The starting design was an antibody Fv modelled against a dynein light chain from Echinostomatoidea.

Target sequence: MDETSAVVQGCTMSDEMLEDAVFTAAEAMEKFEQNRDVATYIKREFDRKHSETWHCIVGRDYGSFISHEAEHFVDFKSGDRAVLLYRTC

Starting design: VH: QVQLVQSGAEVKKPGSSVKVSCKASGGSGHILGDSWVRQAPGQGLEWMGGIRRFFGTLNYAQKFQGRVTITADESTSTAYMELSSLRSEDTAVYYCARRFFDREHGRFGTVWGQGTMVTVSS VL: QSVLTQPPSVSGAPGQRVTISCTGGNSNDDRFDSVHWYQQLPGAAPKLLIYGNKPNDSGVPDRFSGSQSGTSASLAITGLQADDEADYYCQSRDIYGRNEFFGGGTQLTVL

This is the structural model for those sequences.
Amino acid sequence: MDETSAVVQGCTMSDEMLEDAVFTAAEAMEKFEQNRDVATYIKREFDRKHSETWHCIVGRDYGSFISHEAEHFVDFKSGDRAVLLYRTC
Amino acid sequence: QVQLVQSGAEVKKPGSSVKVSCKASGGSGHILGDSWVRQAPGQGLEWMGGIRRFFGTLNYAQKFQGRVTITADESTSTAYMELSSLRSEDTAVYYCARRFFDREHGRFGTVWGQGTMVTVSS
Amino acid sequence: QSVLTQPPSVSGAPGQRVTISCTGGNSNDDRFDSVHWYQQLPGAAPKLLIYGNKPNDSGVPDRFSGSQSGTSASLAITGLQADDEADYYCQSRDIYGRNEFFGGGTQLTVL
């Protein structure tokens, strides 16, 4: 996975947190094939690094509409997969 | 490990321009952004401008807006900073700095070039 | 002046603990991302010392640590050594990554 192809679709998180999300997703996609396993890895890393509670969806074609904690949301494409990552209380 | 090698020292006259190059080599890191920072003799570090990879945005410090141009040539892994309408107070060491993600060690980092002395004198 | 304020100098004896503060001097309109720390030895380019609150370079001893709370950050150096004598700069970006800011620098003297 070439993270140079990552495309941000929507973002309210800080620039550094966005960078962490993109590269955490890249690491997950190298380690796991299944989208569920990728999402699990990203969620667990963000819970560990940035305090609970994070949620992550990984897929190729889906609609979403969610509520999230202010400044704790990102939606980006990494290659042909979308990653939705956000935090709630 | 990424290394940044800058072009050599320059002596310039007031009113002219200088273009400093910064060539990256080595390492498996992914580039997150480049910044240019200068340091006048005996002074602190002063950010001039930089670029963010994910948004492709180019930002300049207000002080340098209109005089500084930052560019990059990805085919040669080289960044450039050009400062125009030089004055004696522009005498400084000019640094490039590159923020990256080191995939091998799973961490973010910043590496600096060795600096380029630019002396502006009549 | 600098948006990030550092003391101009600090000093300590070998083996002691010193801290270097870095305080945002802005209103509530500007918010900063993590504070990073750079060491500049005499005659050398700056070197990344602390990324956020952790050492980032494998060559950085555990006795260097960073912390951040609100608009304030601190670099702590324990077990002070003669080789720690240098200038130290804090640096941050606004949370949207548009602008970068350096503190004015702190000259550390080891007595």

H: marks the binder's heavy chain and L: its light chain, while target residues have no prefix. Numbering is sequential along each chain and follows no antibody scheme. All structures and binding outcomes here were predicted by computation, and none was measured.

The Fv sat against a target helix bearing both acidic and hydrophobic side chains. H:R52 formed a salt bridge with D15, H:R99 with E19, and L:R93 with both. L:S34 hydrogen-bonded to E16, while L:D33 lay against S14 and bonded to the backbone of D15 and E16. Further along, H:H30, H:L32, H:F54, H:F101 and H:F108 gathered around F23, and H:F55 rested on L18. Each trial made substitutions in the baseline, the best design up to that point, and was compared with it.

## Trial 1: Two aromatics in CDR-H3

With H:F101E + H:F108Y, predicted affinity was about unchanged, and the baseline stayed. Both phenylalanines had touched F23, and H:F108 also D20. The new glutamate bridged to K49 but lay near the like charge of D20, while the tyrosine only grazed those two residues. H:F54 also lost contact with V22. The salt bridge may have offset the lost packing.

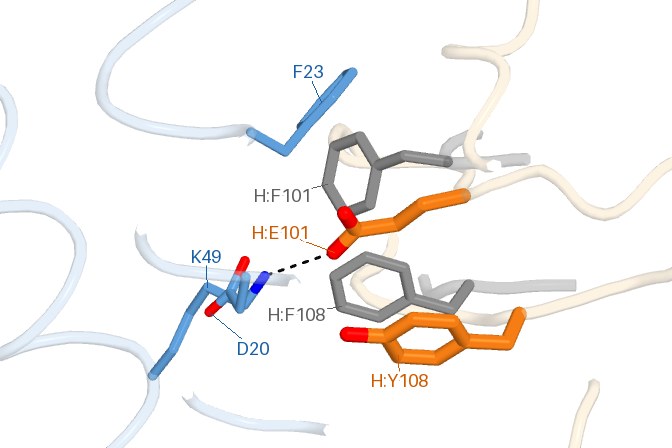
H:F101E + H:F108Y near D20, F23 and K49, with the old binder overlaid on the new pose; old side chains are gray, new ones orange and target residues blue. Dashes in these pictures mark polar contacts in a single prediction; the text follows the consensus of the predictions, so the two can differ.

## Trial 2: Position 52 in CDR-H2

H:R52Y was predicted to bind far more weakly and was discarded. The arginine had paired with D15, and the variant could not be placed reliably on the target. A neutral tyrosine cannot form that salt bridge, so this acidic patch probably favored a positive charge.

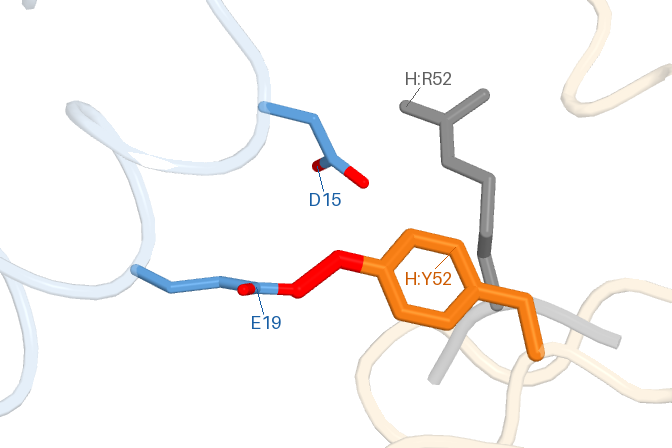
H:R52Y with target residues D15 and E19.

## Trial 3: Position 103 in CDR-H3

H:R103K scored level with the baseline and was not adopted. The arginine had made no consistent contact with the target, and the lysine merely brushed E27. Exchanging one positive side chain for another at the edge of the interface apparently mattered little.

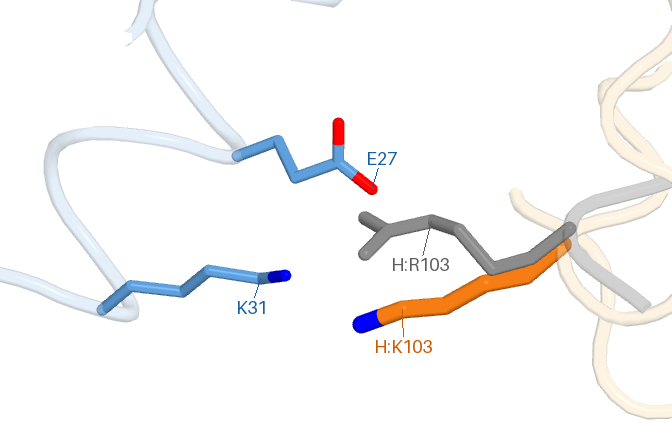
H:R103K near E27 and K31, with the old binder overlaid on the new pose.

## Trial 4: Position 101 in CDR-H3

After H:F101M, predicted affinity held steady, as did the baseline. Methionine, flexible and hydrophobic, took over the ring's contact with F23 and also reached D20. Elsewhere, H:R103 settled against F23 and E27 and bridged to E45, while L:D33 lost its backbone hydrogen bonds. An aromatic ring seemed dispensable at this position.

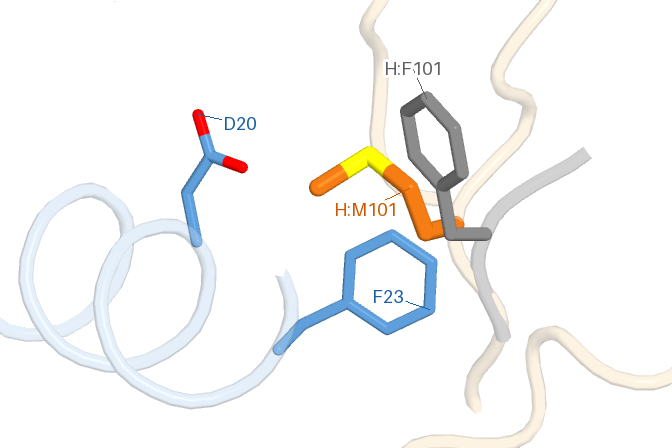
H:F101M near D20 and F23, with the old binder overlaid on the new pose.

## Trial 5: Position 54 in CDR-H2

H:F54S caused a large decrease in predicted affinity and was rejected. The phenylalanine had covered V22 and F23, and with serine no dependable binding arrangement emerged. A small polar side chain would probably leave that hydrophobic surface exposed.

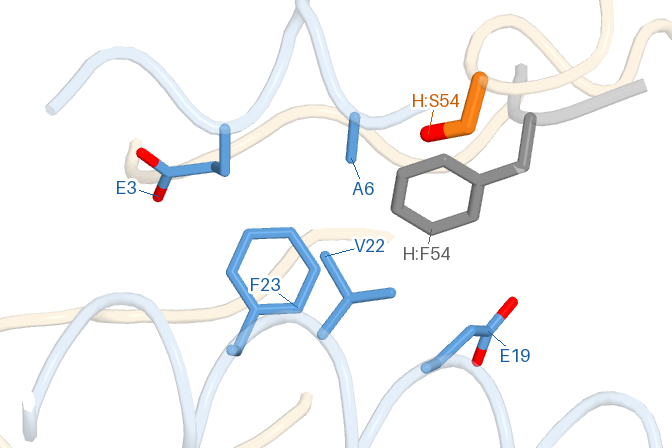
H:F54S overlaid on the earlier pose, with E3, A6, E19, V22 and F23.

## Trial 6: Position 33 in CDR-L1

L:D33E was predicted to bind more tightly and became the baseline. Glutamate kept the aspartate's hydrogen bonds to the backbone of D15 and E16, but rested against E16 instead of S14, despite the like charge. The Fv shifted, bringing H:F54 onto A6 and L18, letting L:Y96 hydrogen-bond to E71, and taking H:F108 off D20. The extra methylene may have preserved the backbone bonds while allowing a better overall fit.

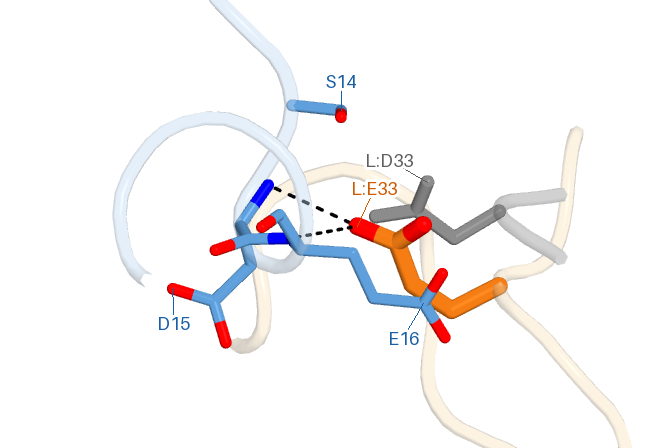
L:D33E with target residues S14, D15 and E16.

## Trial 7: Position 99 in CDR-H3

H:R99K scored far below the new baseline and was dropped. The arginine now bridged both D15 and E19, whereas the lysine variant had no well-defined placement. Since the charge was preserved, the likely loss was arginine's reach and broad guanidinium group, which can engage two carboxylates at once.

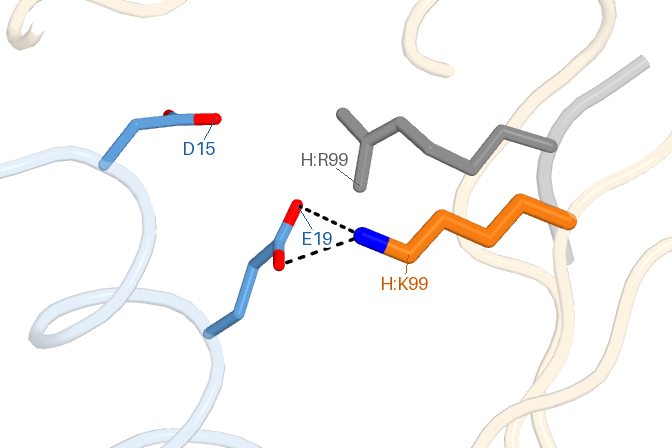
H:R99K with target residues D15 and E19.

## Trial 8: Position 93 in CDR-L3

For L:R93L, predicted affinity decreased sharply, leaving the baseline in place. This arginine had also bridged D15 and E19, and without it the modelled complex became uncertain. Leucine offers neither charge nor side-chain hydrogen bonds, which presumably made it a poor neighbor for the two acids.

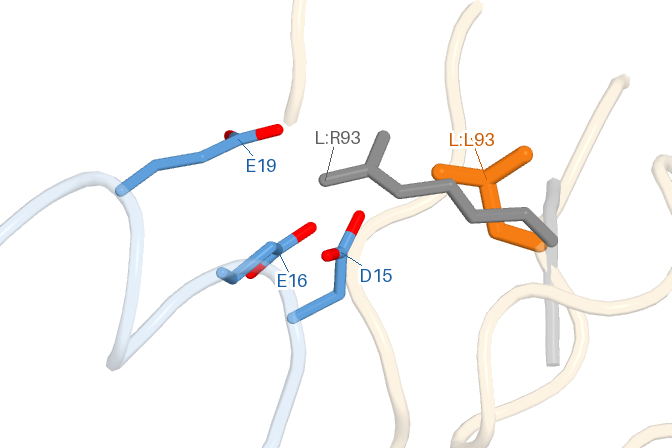
L:R93L overlaid on the earlier pose, with D15, E16 and E19.

## Trial 9: Returning to H:F54

The H:F54P variant was predicted to bind much more weakly and was set aside. In this baseline the ring touched A6, L18, E19, V22 and F23; with proline, no reliable docking was found. Proline may have distorted the loop, but what it shared with serine was too little bulk to cover this patch.

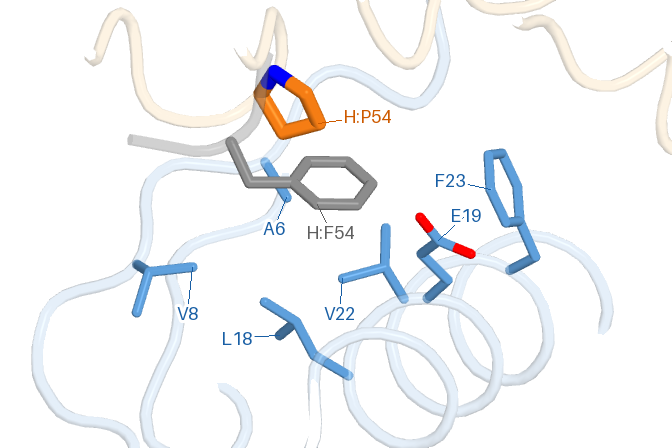
H:F54P overlaid on the earlier pose, with A6, V8, L18, E19, V22 and F23.

## Trial 10: Position 34 in CDR-L1

L:S34Y scored well below the baseline and was not kept. Serine had hydrogen-bonded to E16 through both its backbone and its hydroxyl, and the variant lacked a trustworthy placement. Tyrosine holds its hydroxyl much farther from the backbone, so it probably could not reproduce that close fit.

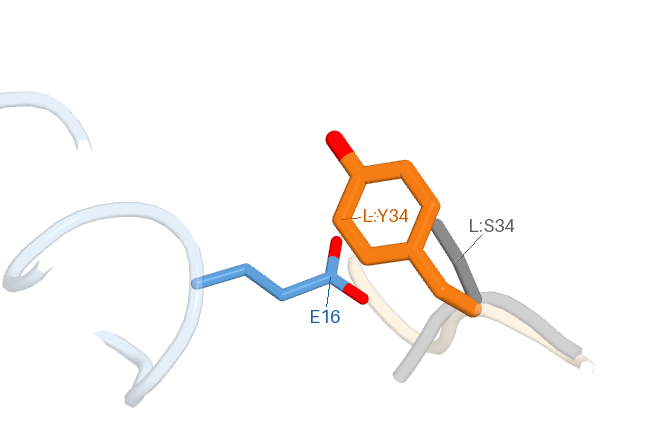
L:S34Y overlaid on the earlier pose, with E16.

## Trial 11: Position 31 in CDR-L1

With L:R31H, predicted affinity decreased steeply, and the baseline stood. The arginine had formed a salt bridge with E71 in a target loop. Histidine, shorter and mostly neutral, scarcely reached E71, and the hydrogen bond from L:Y96 to that residue disappeared too. Removing positive charge may have loosened this whole corner of the interface.

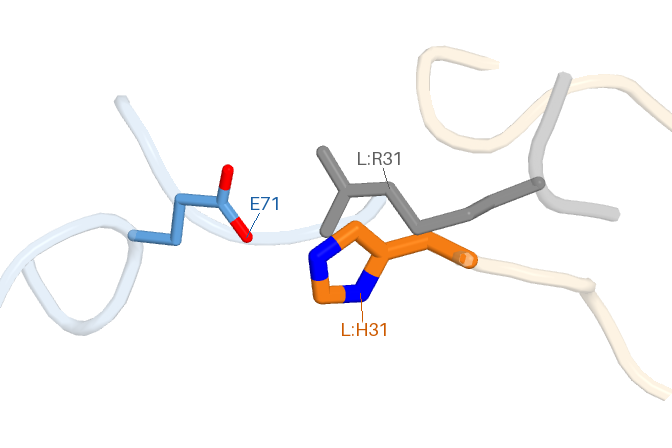
L:R31H with target residue E71.

## Trial 12: CDR-H3 and CDR-L1

H:R99T + L:S34L was predicted to bind far more weakly and was abandoned. The replaced residues had bonded to D15, E19 and E16, and the variant found no convincing position on the target. Threonine lacks arginine's charge and reach, and leucine lacks serine's hydroxyl. Either change could have been responsible.

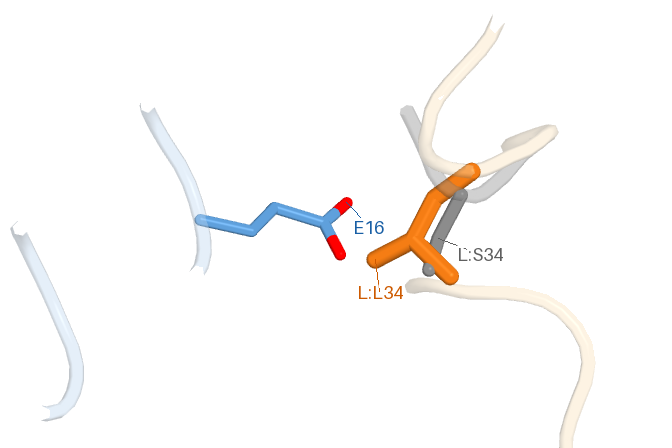
L:S34L overlaid on the earlier pose, with E16.

## Trial 13: CDR-H1 and CDR-H3

H:H30I + H:G106R increased predicted affinity, and both substitutions entered the baseline. Isoleucine kept the histidine's contact with F23 but gave up its packing and hydrogen bond with T4. Where glycine had made no lasting contact, arginine formed a salt bridge with E27. L:Y96 also gained contact with S14, while H:F54 left F23. The added charge pair and a nonpolar neighbor for F23 were both plausible benefits, but neither substitution was tested alone.

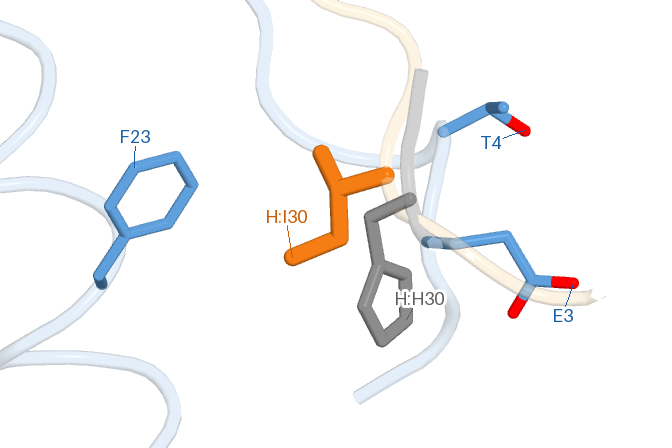
H:H30I with target residues E3, T4 and F23.

## Trial 14: Two light-chain glycines

L:S34G + L:I95G scored far below the baseline, which was retained. Serine had bonded to E16, while isoleucine had lain against S14 and made a backbone-to-backbone hydrogen bond with D15. The variant's placement was unresolved. Glycine removes the side chains and makes loops more flexible, so the backbone bonds may have suffered too, though the two effects could not be separated.

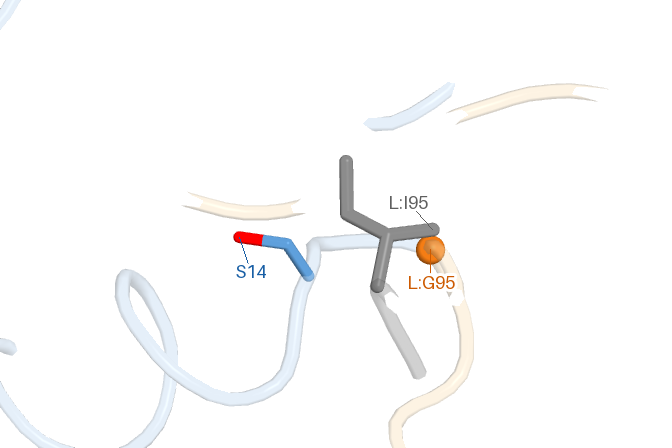
L:I95G with target residue S14.

## Trial 15: CDR-H2 and CDR-L1

For H:R52Y + L:R31N, predicted affinity decreased greatly, and neither substitution was kept. H:R52 only skimmed D15 in this baseline. The tyrosine lay against D15 and E19, hydrogen-bonding to E19 and to the backbone of D15, while the asparagine lost the arginine's contact with E71. The new bonds evidently did not compensate, perhaps because two positive charges had been removed opposite an acidic surface.

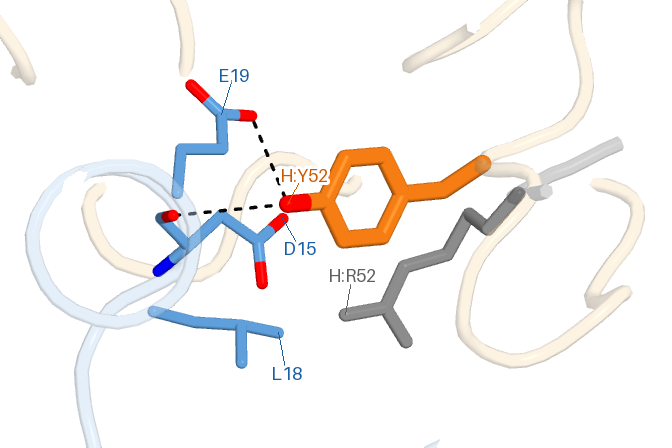
H:R52Y with target residues D15, L18 and E19.

## Trial 16: CDR-H2 and CDR-H3

H:G56R + H:F108S was predicted to bind more tightly, and the pair was carried forward. Glycine had made no regular contact, whereas arginine lay against V7 in a target strand, possibly using the nonpolar part of its side chain. Serine kept only a glancing contact with F23, which the phenylalanine had packed against. The ring was thus dispensable in this combination, but the gain could not be assigned to either substitution.

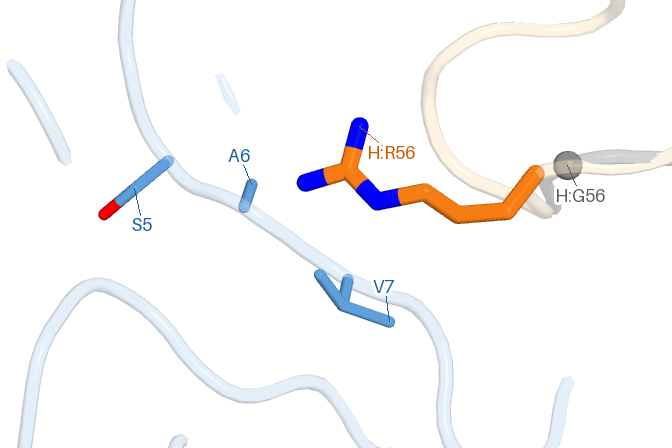
H:G56R with target residues S5, A6 and V7.

## Trial 17: H:F101 and L:R31

H:F101Y + L:R31K left predicted affinity much the same, so the baseline remained. Tyrosine met F23 as phenylalanine had, while lysine made no persistent target contact. Losing the E71 salt bridge was therefore tolerated here, and that loss alone did not explain the histidine result in trial 11. Retaining a positive charge nearby may have been enough, although the accompanying tyrosine left this uncertain.

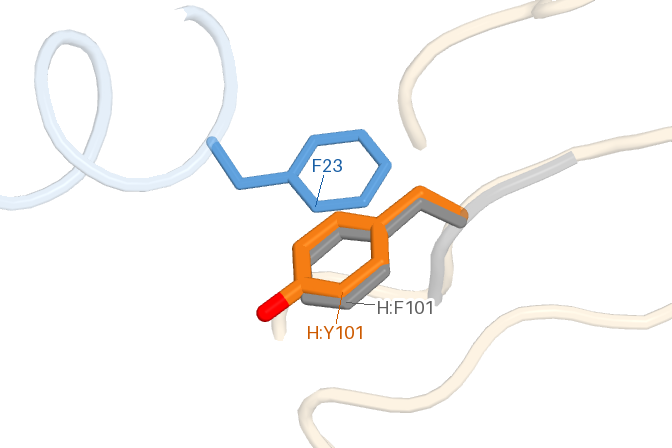
H:F101Y with target residue F23.

## Trial 18: Two heavy-chain arginines

H:R52Y + H:R99K scored far below the baseline and was rejected. Tyrosine exchanged a salt bridge with D15 for a hydrogen bond to E19, and lysine held neither acid. The light chain also lost hydrogen bonds, from L:E33 to the D15 backbone, from the L:S34 backbone to E16, and from L:Y96 to E71. Each substitution had been costly alone, and together they appeared to unsettle the wider polar network.

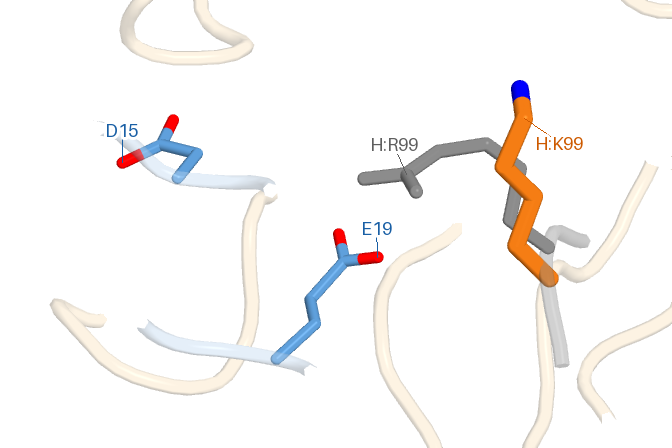
H:R99K with target residues D15 and E19.

## The final design and what the target favored

The best design came from trial 16 and carried H:H30I + H:G56R + H:G106R + H:F108S + L:D33E. It was predicted to bind far more tightly than the starting Fv, with a confidently modelled interface.

Final design: VH: QVQLVQSGAEVKKPGSSVKVSCKASGGSGIILGDSWVRQAPGQGLEWMGGIRRFFRTLNYAQKFQGRVTITADESTSTAYMELSSLRSEDTAVYYCARRFFDREHRRSGTVWGQGTMVTVSS VL: QSVLTQPPSVSGAPGQRVTISCTGGNSNDDRFESVHWYQQLPGAAPKLLIYGNKPNDSGVPDRFSGSQSGTSASLAITGLQADDEADYYCQSRDIYGRNEFFGGGTQLTVL

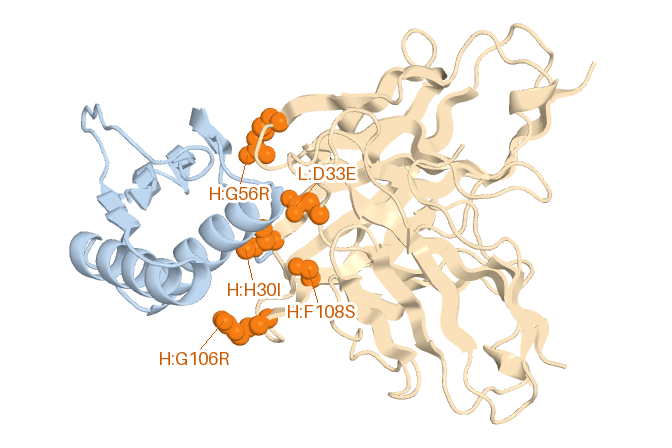
The final complex, with the target in pale blue, the binder in pale orange and side chains that differ from the start as orange spheres.

Above all, the predictions favored arginines facing D15 and E19, supplied by H:R52, H:R99 and L:R93. Next to these, they favored a small hydrogen-bonding residue, L:S34, against E16, and glutamate over aspartate at L:33 to engage the backbone of D15 and E16. The hydrophobic patch called for a large nonpolar side chain, with H:F54 covering A6, L18 and V22 in the final model, and H:F55 beside it on V8, C11 and L18.

Around this core, H:R53 paired with E3, H:R103 with E30, H:R106 with E27 and L:R31 with E71, suggesting that positive residues suited the rim, although their individual value was less certain. H:I30, H:L32 and H:F101 surrounded F23, where the demands seemed looser, since both H:101 and H:108 accepted varied side chains in the combinations tried.

The predictions argued against replacing the central arginines, even with lysine at H:99, and against shrinking H:F54, putting a bulky residue at L:34, or removing the positive charge at L:31.